# A nanobody against a winged helix-turn-helix regulator

The target was a winged helix-turn-helix transcriptional regulator from Candidatus Thermoplasmatota.

Target sequence: MRISARSKVGRILKAIQDNYPISVSELSKLLGMGERELKSILNELEKRGIIGLDVLPDKAYPRILVPLSFYEASEEQRRFVKRRKRKKVRELPGYL

Starting nanobody, numbered sequentially along the chain: QVQLQESGGGLVQPGGSLTLSCAASGYTDRILFMGWFRQAPGKENEGVAAIFYKNDYKTYADSVKGRFTISRDNAKDTVYLRMNSLKPEDTAIYYCASRVRISPRGISKMYWGQGTQVTVSS

Co-folded model of the target and the binder:
Amino acid sequence: MRISARSKVGRILKAIQDNYPISVSELSKLLGMGERELKSILNELEKRGIIGLDVLPDKAYPRILVPLSFYEASEEQRRFVKRRKRKKVRELPGYL
Amino acid sequence: QVQLQESGGGLVQPGGSLTLSCAASGYTDRILFMGWFRQAPGKENEGVAAIFYKNDYKTYADSVKGRFTISRDNAKDTVYLRMNSLKPEDTAIYYCASRVRISPRGISKMYWGQGTQVTVSS
């Protein structure tokens, strides 16, 4: 899955990859995102098979289920840069 | 492949103690967490305690905090649940479980033991 690191979903997925194990409540604090909004997005990502949730004794812990490739530019900036010269795109390994 | 072997269940009086063991074999260098889940008759499966291998972070159900201790033997792939001050409400089948990474690209699988009965009865 290729995704902008600046997108809302991209920031969520990158935070999970970089900070695992991290609970949904800790992820909410880290991202400055309301827990209700975050849970809604995580539920959609789970339905898509992008993440799984481990419900452990205290909290739920998301994990990445698919290979992720992040790009730092927005889609418009990425299109502009691609037109002028190529950038290397690095797929980031995730522990899932 | 990871295989989980539980031991240490039994019958104990209220206020007594038991220690459960779960020995893991196979590709244990890929374990993300190990833990204990329990199921009492007529109730849903619930998590009891777990330990994350990356950072040794331990988590407990509120109902067992201060009474149960999860630990890991660094020399062996074995996780222990020391259960003190046991109550009738702790009566359940206790399952060892492990989340194990099975692919470098992040696919993981949950492995379960067969379960061991803990009965707390006066």

Nothing was measured at the bench: all structures and effects on binding were computed predictions.

## CDR2 and CDR3 on neighbouring target surfaces

The first mutant changed the nanobody's Thr59 to Ile in CDR2 and Gly106 to Tyr in CDR3, and was predicted to bind about as well as the start. Ile59 traded a hydrogen bond to target Asp58 for broader packing against Leu56, Pro57, Asp58 and Tyr61. Tyr106 covered target Leu65, Val66 and Pro67, whereas glycine had only brushed the surface. The extra packing brought no net benefit, and the starting design remained the baseline.

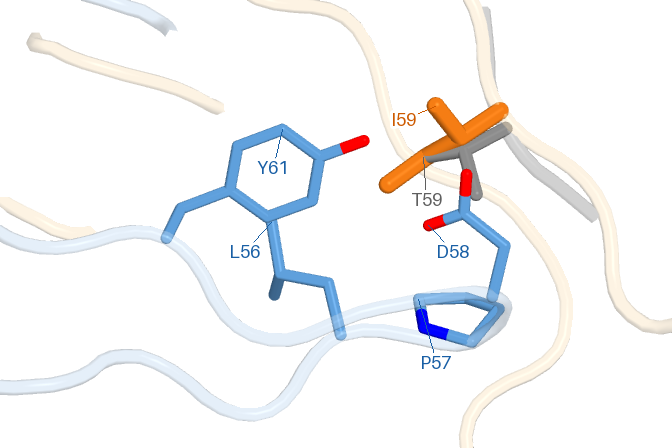
Thr59 to Ile, with the old side chain in gray, the new one in orange, and target Leu56, Pro57, Asp58 and Tyr61 in blue. Throughout, dashed lines are the polar contacts of just the one model drawn; the text follows the consensus of the predictions, so the two can differ.

Gly106 to Tyr with Ser108 to Thr, both in CDR3, was predicted to improve binding. The tyrosine lay along target Ile64, Leu65, Val66 and Pro67, a nonpolar stretch well suited to an aromatic ring. Thr108 kept serine's hydrogen bond to target Arg63. Elsewhere, nanobody Phe37 met target Leu56, Asn55 met target Pro21, and Asp62 formed a backbone hydrogen bond with target Asp58. Neither mutation was tested alone, and both entered the baseline.

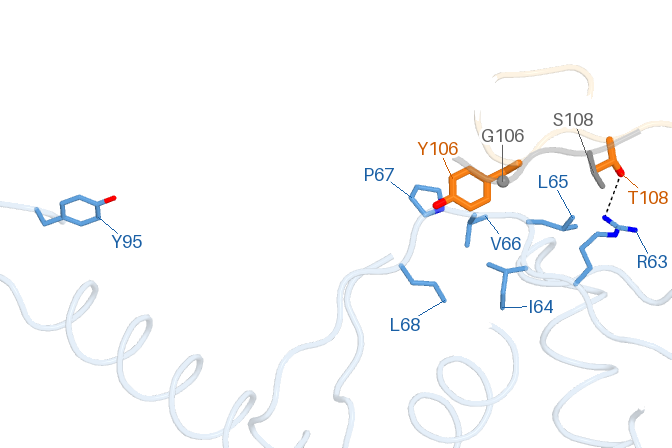
Gly106 to Tyr and Ser108 to Thr beside target Arg63 through Leu68 and Tyr95.

## Around target Leu56 and Tyr61

Phe33 to Asn in CDR1 with Ala50 to Val in CDR2 gave a large predicted loss. Phe33 had rested against target Asp54 and Leu56, and Ala50 against the same leucine. The mutant could not be placed reliably on the target, so its contacts were unknown. A small polar amide was probably a poor replacement for a ring covering leucine.

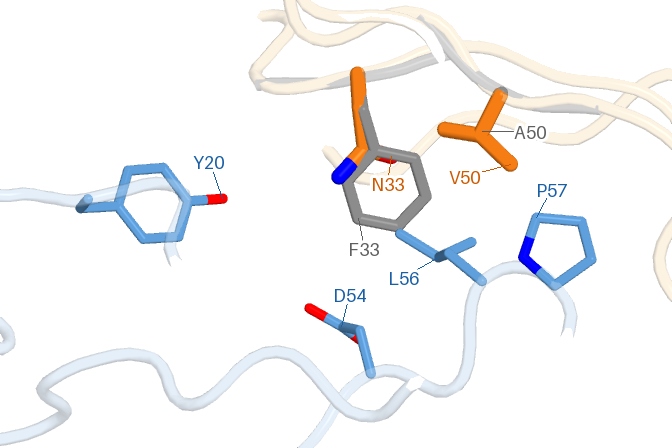
Phe33 to Asn and Ala50 to Val, overlaid on the baseline pose, with target Tyr20, Asp54, Leu56 and Pro57.

Pairing Ala50 to Val with Tyr106 to Phe left predicted binding about the same, and neither was kept. Val50 reached target Leu56 and Pro57, although framework Phe37 lost its contact with that leucine. Phe106 still covered target Leu65 through Pro67, suggesting that the tyrosine hydroxyl was dispensable. The tolerance of Val50 here also pointed to Asn33 as the likelier cause of the previous loss.

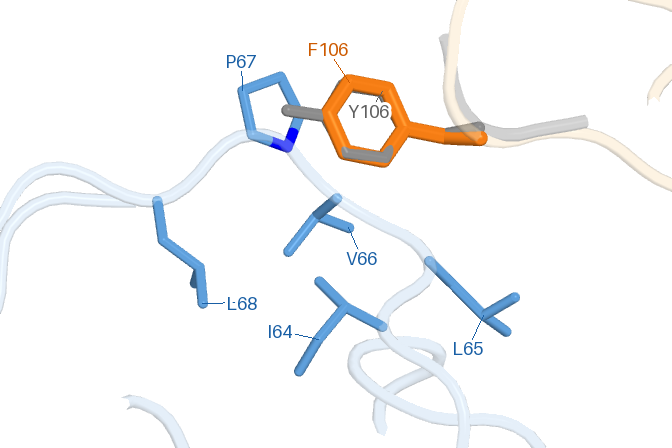
Tyr106 to Phe beside target Ile64 through Leu68.

Asn55 to Met and Tyr57 to Thr, both in CDR2, made no appreciable difference to predicted binding. Met55 gave up the contact with target Pro21. Thr57 only grazed that proline and lacked the tyrosine's packing and hydrogen bond with target Tyr61. These contacts therefore seemed expendable in this setting, and the baseline stood.

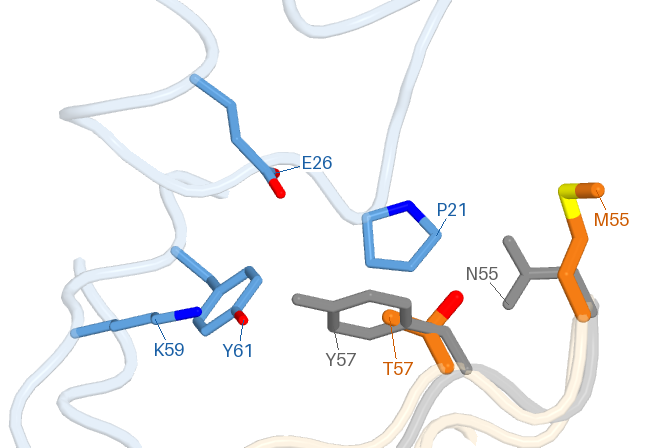
Tyr57 to Thr and Asn55 to Met near target Pro21, Glu26, Lys59 and Tyr61.

The CDR1 mutant carrying Leu32 to Tyr and Phe33 to Leu was predicted to bind far worse. Leu32 had merely skimmed target Tyr20 and Arg63, while Phe33 had covered target Asp54 and Leu56. No dependable bound structure emerged. Leucine may have lacked the broad, flat face needed at position 33, though the added bulk at 32 could also have contributed.

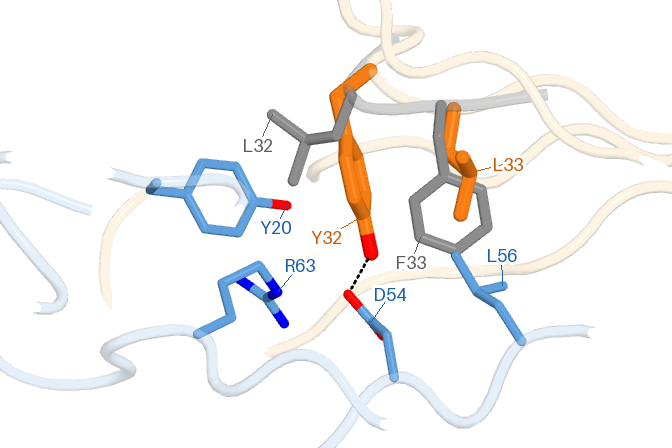
Leu32 to Tyr and Phe33 to Leu with target Tyr20, Asp54, Leu56 and Arg63.

On its own, Tyr57 to His in CDR2 was predicted to strengthen binding, and it joined the baseline. The smaller ring preserved both packing and hydrogen bonding with target Tyr61 while letting go of Pro21. Nanobody Arg99 gained packing against target Asp54, and Asp62 lost its backbone hydrogen bond with target Asp58. Histidine may simply have fitted more comfortably, since the near-neutral threonine mutant argued against the hydrogen bond being decisive.

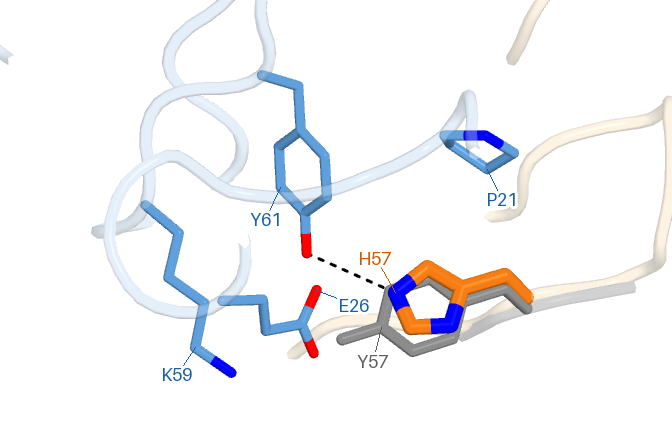
Tyr57 to His among target Pro21, Glu26, Lys59 and Tyr61.

Changing Phe33 to Tyr in CDR1 and Phe52 to Gln in CDR2 was predicted to impair binding severely. Phe52 had nestled among target Tyr20, Pro21, Leu56 and Tyr61, sharing the leucine with Phe33. The mutant's position on the target was too uncertain to read. Putting a flexible amide in that largely nonpolar cluster was a plausible cost, as was accommodating a hydroxyl at position 33.

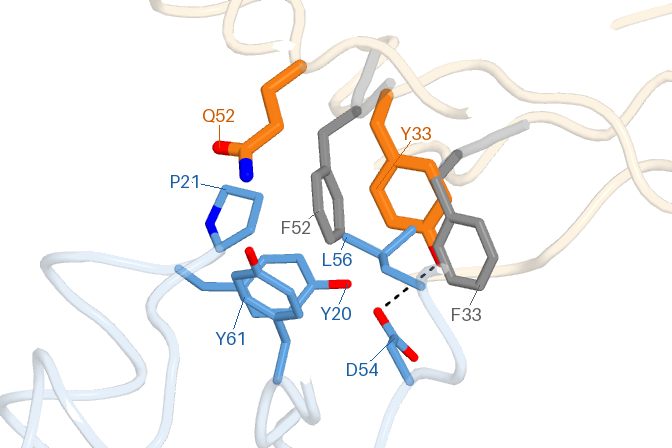
Phe33 to Tyr and Phe52 to Gln with target Tyr20, Pro21, Asp54, Leu56 and Tyr61.

## Within CDR1 and CDR3

Met34 to Thr in CDR1 with Pro104 to Gly in CDR3 produced a predicted gain, and both were carried forward. Neither position made a lasting contact with the target before or after. Nanobody Tyr106 did regain packing against target Ile64, a contact that came and went between models. Altered loop shape or flexibility might have helped, but the contacts did not really explain the result.

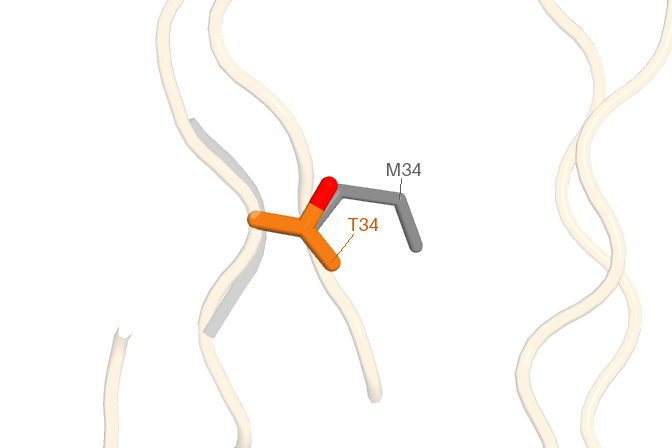
Met34 to Thr, with no target residue close enough to be drawn.

With Leu32 to Ile in CDR1 and Arg99 to Tyr in CDR3, the nanobody was predicted to bind much worse. Arg99 had formed a salt bridge with target Asp54 while lying against the similarly charged target Arg63. The mutant yielded no trustworthy complex. A neutral tyrosine would have removed the repulsion but also the salt bridge, perhaps an unfavorable trade, although Ile32's share remained unknown.

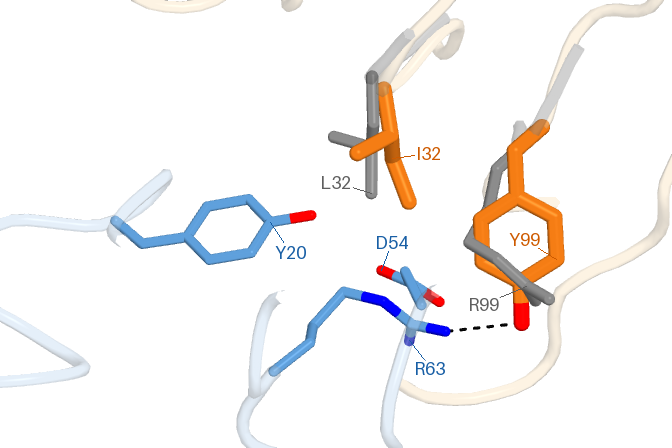
Arg99 to Tyr and Leu32 to Ile near target Tyr20, Asp54 and Arg63.

## The target's Pro57 turn and Leu65 stretch

Thr59 to Ser in CDR2 together with Tyr106 to Ile in CDR3 was predicted to weaken binding. In this baseline, Thr59 hydrogen-bonded to the backbone of target Leu56 and fitted against Leu56, Pro57 and Tyr61. Serine, lacking the methyl group, bonded to target Asp58 instead, and framework Phe37 and Ala61 lost their contacts with target Leu56 and Pro57. Ile106 still spanned target Ile64 through Pro67, so the rearrangement around position 59 looked the likelier cause.

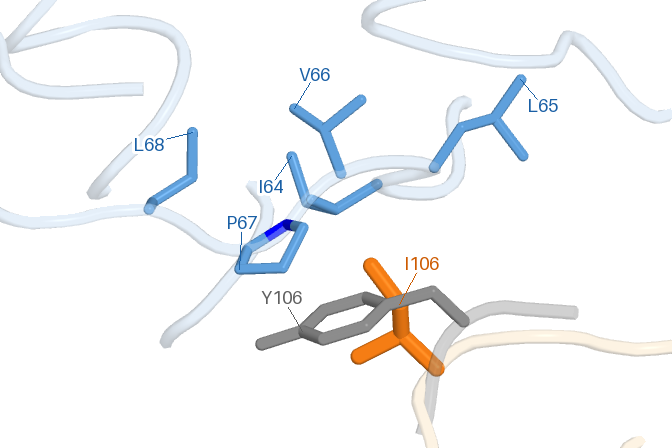
Tyr106 to Ile alongside target Ile64 through Leu68.

Combining Leu32 to Phe with Thr59 to Ile led to a large predicted loss. Phe32 made only glancing contact with target Tyr20, so its bulk bought little. Ile59 lay against target Leu56, Pro57, Asp58 and Tyr61 but had no hydroxyl for the backbone hydrogen bond. Nanobody His57 also came away from target Tyr61, and Phe37 from target Leu56, suggesting a disturbance beyond the mutated sites.

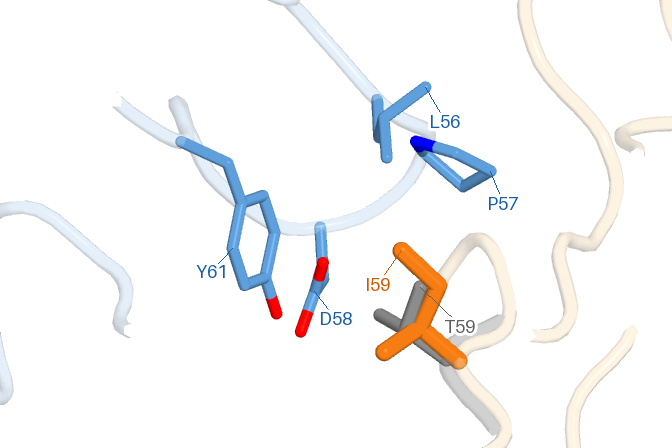
Thr59 to Ile, with the baseline nanobody overlaid on the mutant pose, near target Leu56, Pro57, Asp58 and Tyr61.

In CDR3, Arg99 to His plus Tyr106 to Ile was predicted to weaken binding greatly. The shorter, mostly neutral histidine offered target Asp54 a hydrogen bond in place of the salt bridge. Ile106 touched only Leu65 of the target's nonpolar stretch, and Phe37 left target Leu56. As with the Tyr99 mutant, the result was consistent with a need for positive charge, without isolating it.

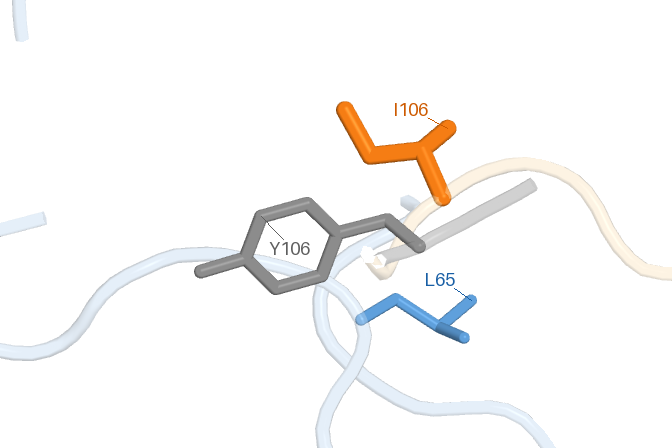
Tyr106 to Ile beside target Leu65, with the baseline nanobody overlaid on the mutant pose.

The CDR2 pair Phe52 to Leu and Thr59 to Trp was predicted to bind far worse than the baseline. No bound arrangement was certain enough to interpret. Leucine removed the ring that had sat among target Tyr20, Pro21, Leu56 and Tyr61, while tryptophan put a large indole where threonine had approached the target backbone. Either could have spoiled the fit.

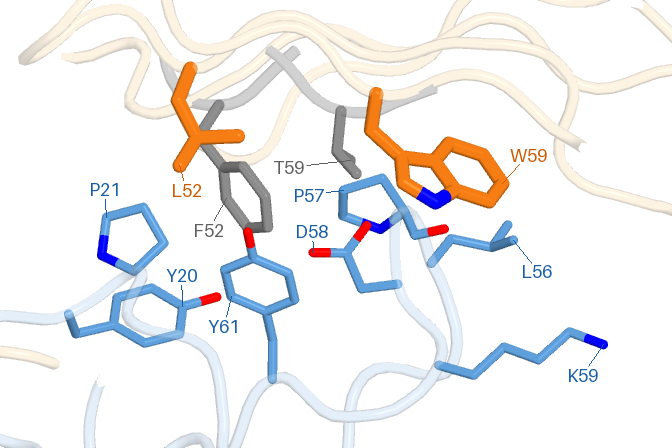
Thr59 to Trp and Phe52 to Leu with target Tyr20, Pro21, Leu56 through Lys59, and Tyr61.

For Thr59 to Tyr with Tyr106 to Ile, the predicted loss was also large, and the nanobody had no well-defined placement. Ile106 had been able to cover target Ile64 through Pro67 when paired with Ser59, which cast more suspicion on Tyr59. Its hydroxyl, at the far end of a ring, was unlikely to reproduce threonine's bond to the target Leu56 backbone.

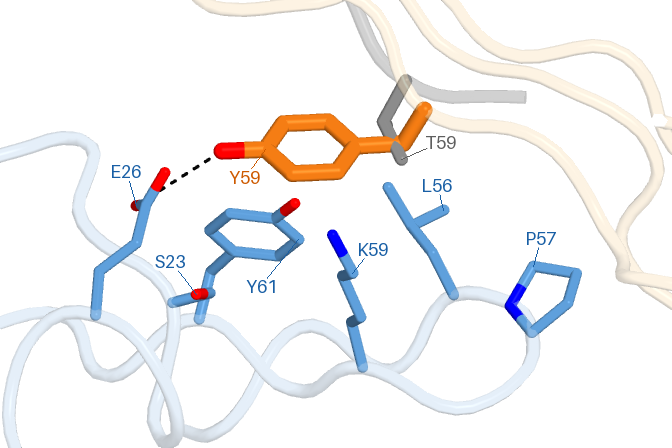
Thr59 to Tyr near target Ser23, Glu26, Leu56, Pro57, Lys59 and Tyr61.

Thr59 to Ile alone was predicted to impair binding. Isoleucine retained the packing against target Leu56, Pro57 and Tyr61 but lost the backbone hydrogen bond. Once again His57 parted from target Tyr61 and Phe37 from target Leu56, so threonine's hydroxyl may have held this region in register. The same mutation had appeared harmless in the first mutant, but there it came with Tyr106 and replaced a threonine bonded to target Asp58.

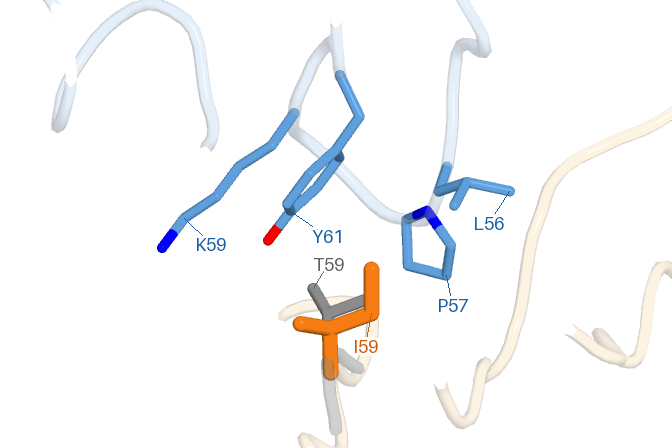
Thr59 to Ile with target Leu56, Pro57, Lys59 and Tyr61.

## The surface from target Tyr20 to Arg63

Leu32 to His in CDR1 and Phe52 to Tyr in CDR2 were together predicted to weaken binding sharply. His32 scarcely reached target Tyr20, and Tyr52 kept the same target neighbours as phenylalanine. However, Phe37 lost target Leu56, and Thr59 lost its packing against target Leu56 and Tyr61. The added hydroxyl may have shifted the cluster, or His32 may have unsettled CDR1.

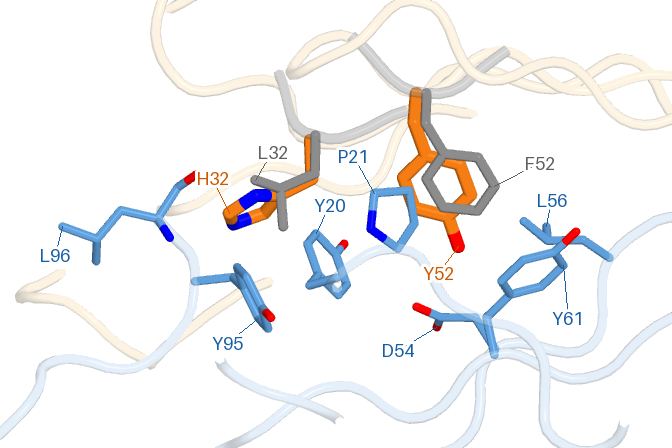
Phe52 to Tyr and Leu32 to His with target Tyr20, Pro21, Asp54, Leu56, Tyr61, Tyr95 and Leu96.

A mutant with Leu32 to Arg in CDR1 and Thr108 to Phe in CDR3 was predicted to bind much worse. Phe108 leaned on target Arg63 and Leu65 but could not make threonine's hydrogen bond to the arginine, while Arg32 only grazed target Tyr20. Nanobody Phe37, Ala61 and Arg99 all lost packing contacts. The missing hydrogen bond might have mattered, but every mutant altering Leu32 had fared badly, always with a second mutation present.

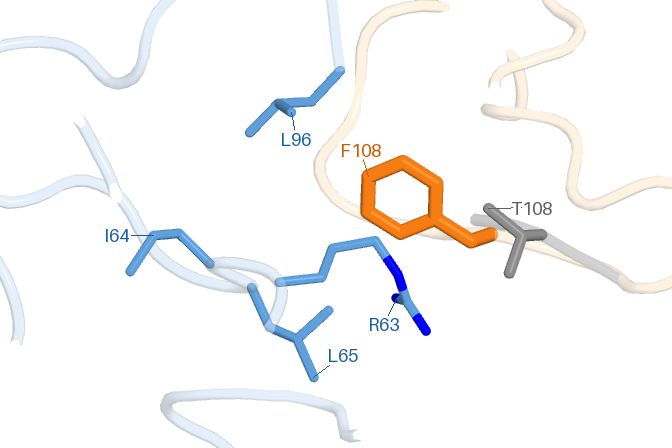
Thr108 to Phe beside target Arg63, Ile64, Leu65 and Leu96.

The single CDR1 mutation Phe33 to Val caused a large predicted loss. Valine no longer reached target Asp54 and hardly met Leu56. Phe37 also lost that leucine, while Thr59 and Ala61 lost packing against target Tyr61 and Pro57, respectively. Here the effect belonged to position 33 alone: being nonpolar was not enough, and the ring's reach probably helped seat the surrounding interface.

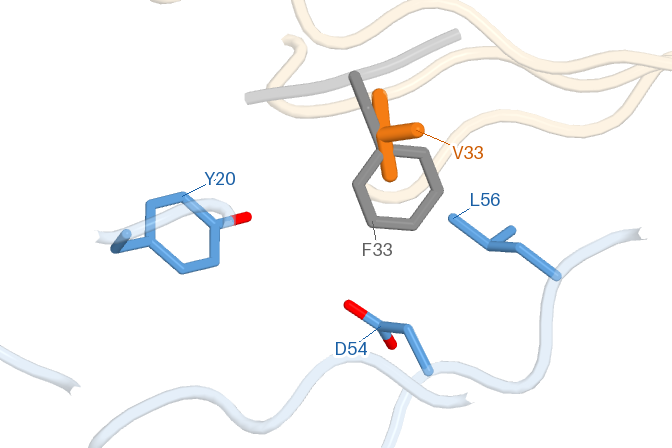
Phe33 to Val with target Tyr20, Asp54 and Leu56.

## The interface as a whole

The best design carried Met34 to Thr, Tyr57 to His, Pro104 to Gly, Gly106 to Tyr and Ser108 to Thr. It was predicted to bind far better than the start, with a confidently modelled interface.

Final nanobody: QVQLQESGGGLVQPGGSLTLSCAASGYTDRILFTGWFRQAPGKENEGVAAIFYKNDHKTYADSVKGRFTISRDNAKDTVYLRMNSLKPEDTAIYYCASRVRISGRYITKMYWGQGTQVTVSS

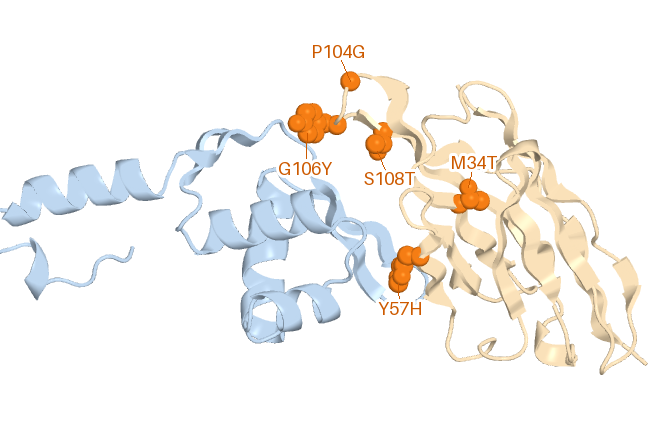
The final complex, with the target in pale blue, the nanobody in pale orange, and side chains differing from the start as orange spheres.

The predictions favored a binder that surrounded target Leu56 with nonpolar side chains, supplied here by Phe33, Phe37, Ala50 and Phe52. The case for phenylalanine was clearest at position 33, as position 52 was only changed in pairs. Position 59 favored threonine, small enough to fit and able both to pack and to bond to the target backbone. At 57, histidine against target Tyr61 did best.

In CDR3, the favored combination was Arg99 pairing with target Asp54, a small hydroxyl side chain at 108 bonding to target Arg63, and an aromatic ring at 106 along target Ile64 through Pro67. Thr34 and Gly104 helped as a pair without steady target contacts of their own.

The predictions argued against shrinking Phe33 or giving up the hydroxyl of Thr59. Less directly, they warned against bulky rings at 59 or 108, removing the charge at 99, and replacing Phe52 or the lightly engaged Leu32. Extra packing did not appear to compensate for losing the polar contacts to target Asp54, Arg63 and the Leu56 backbone.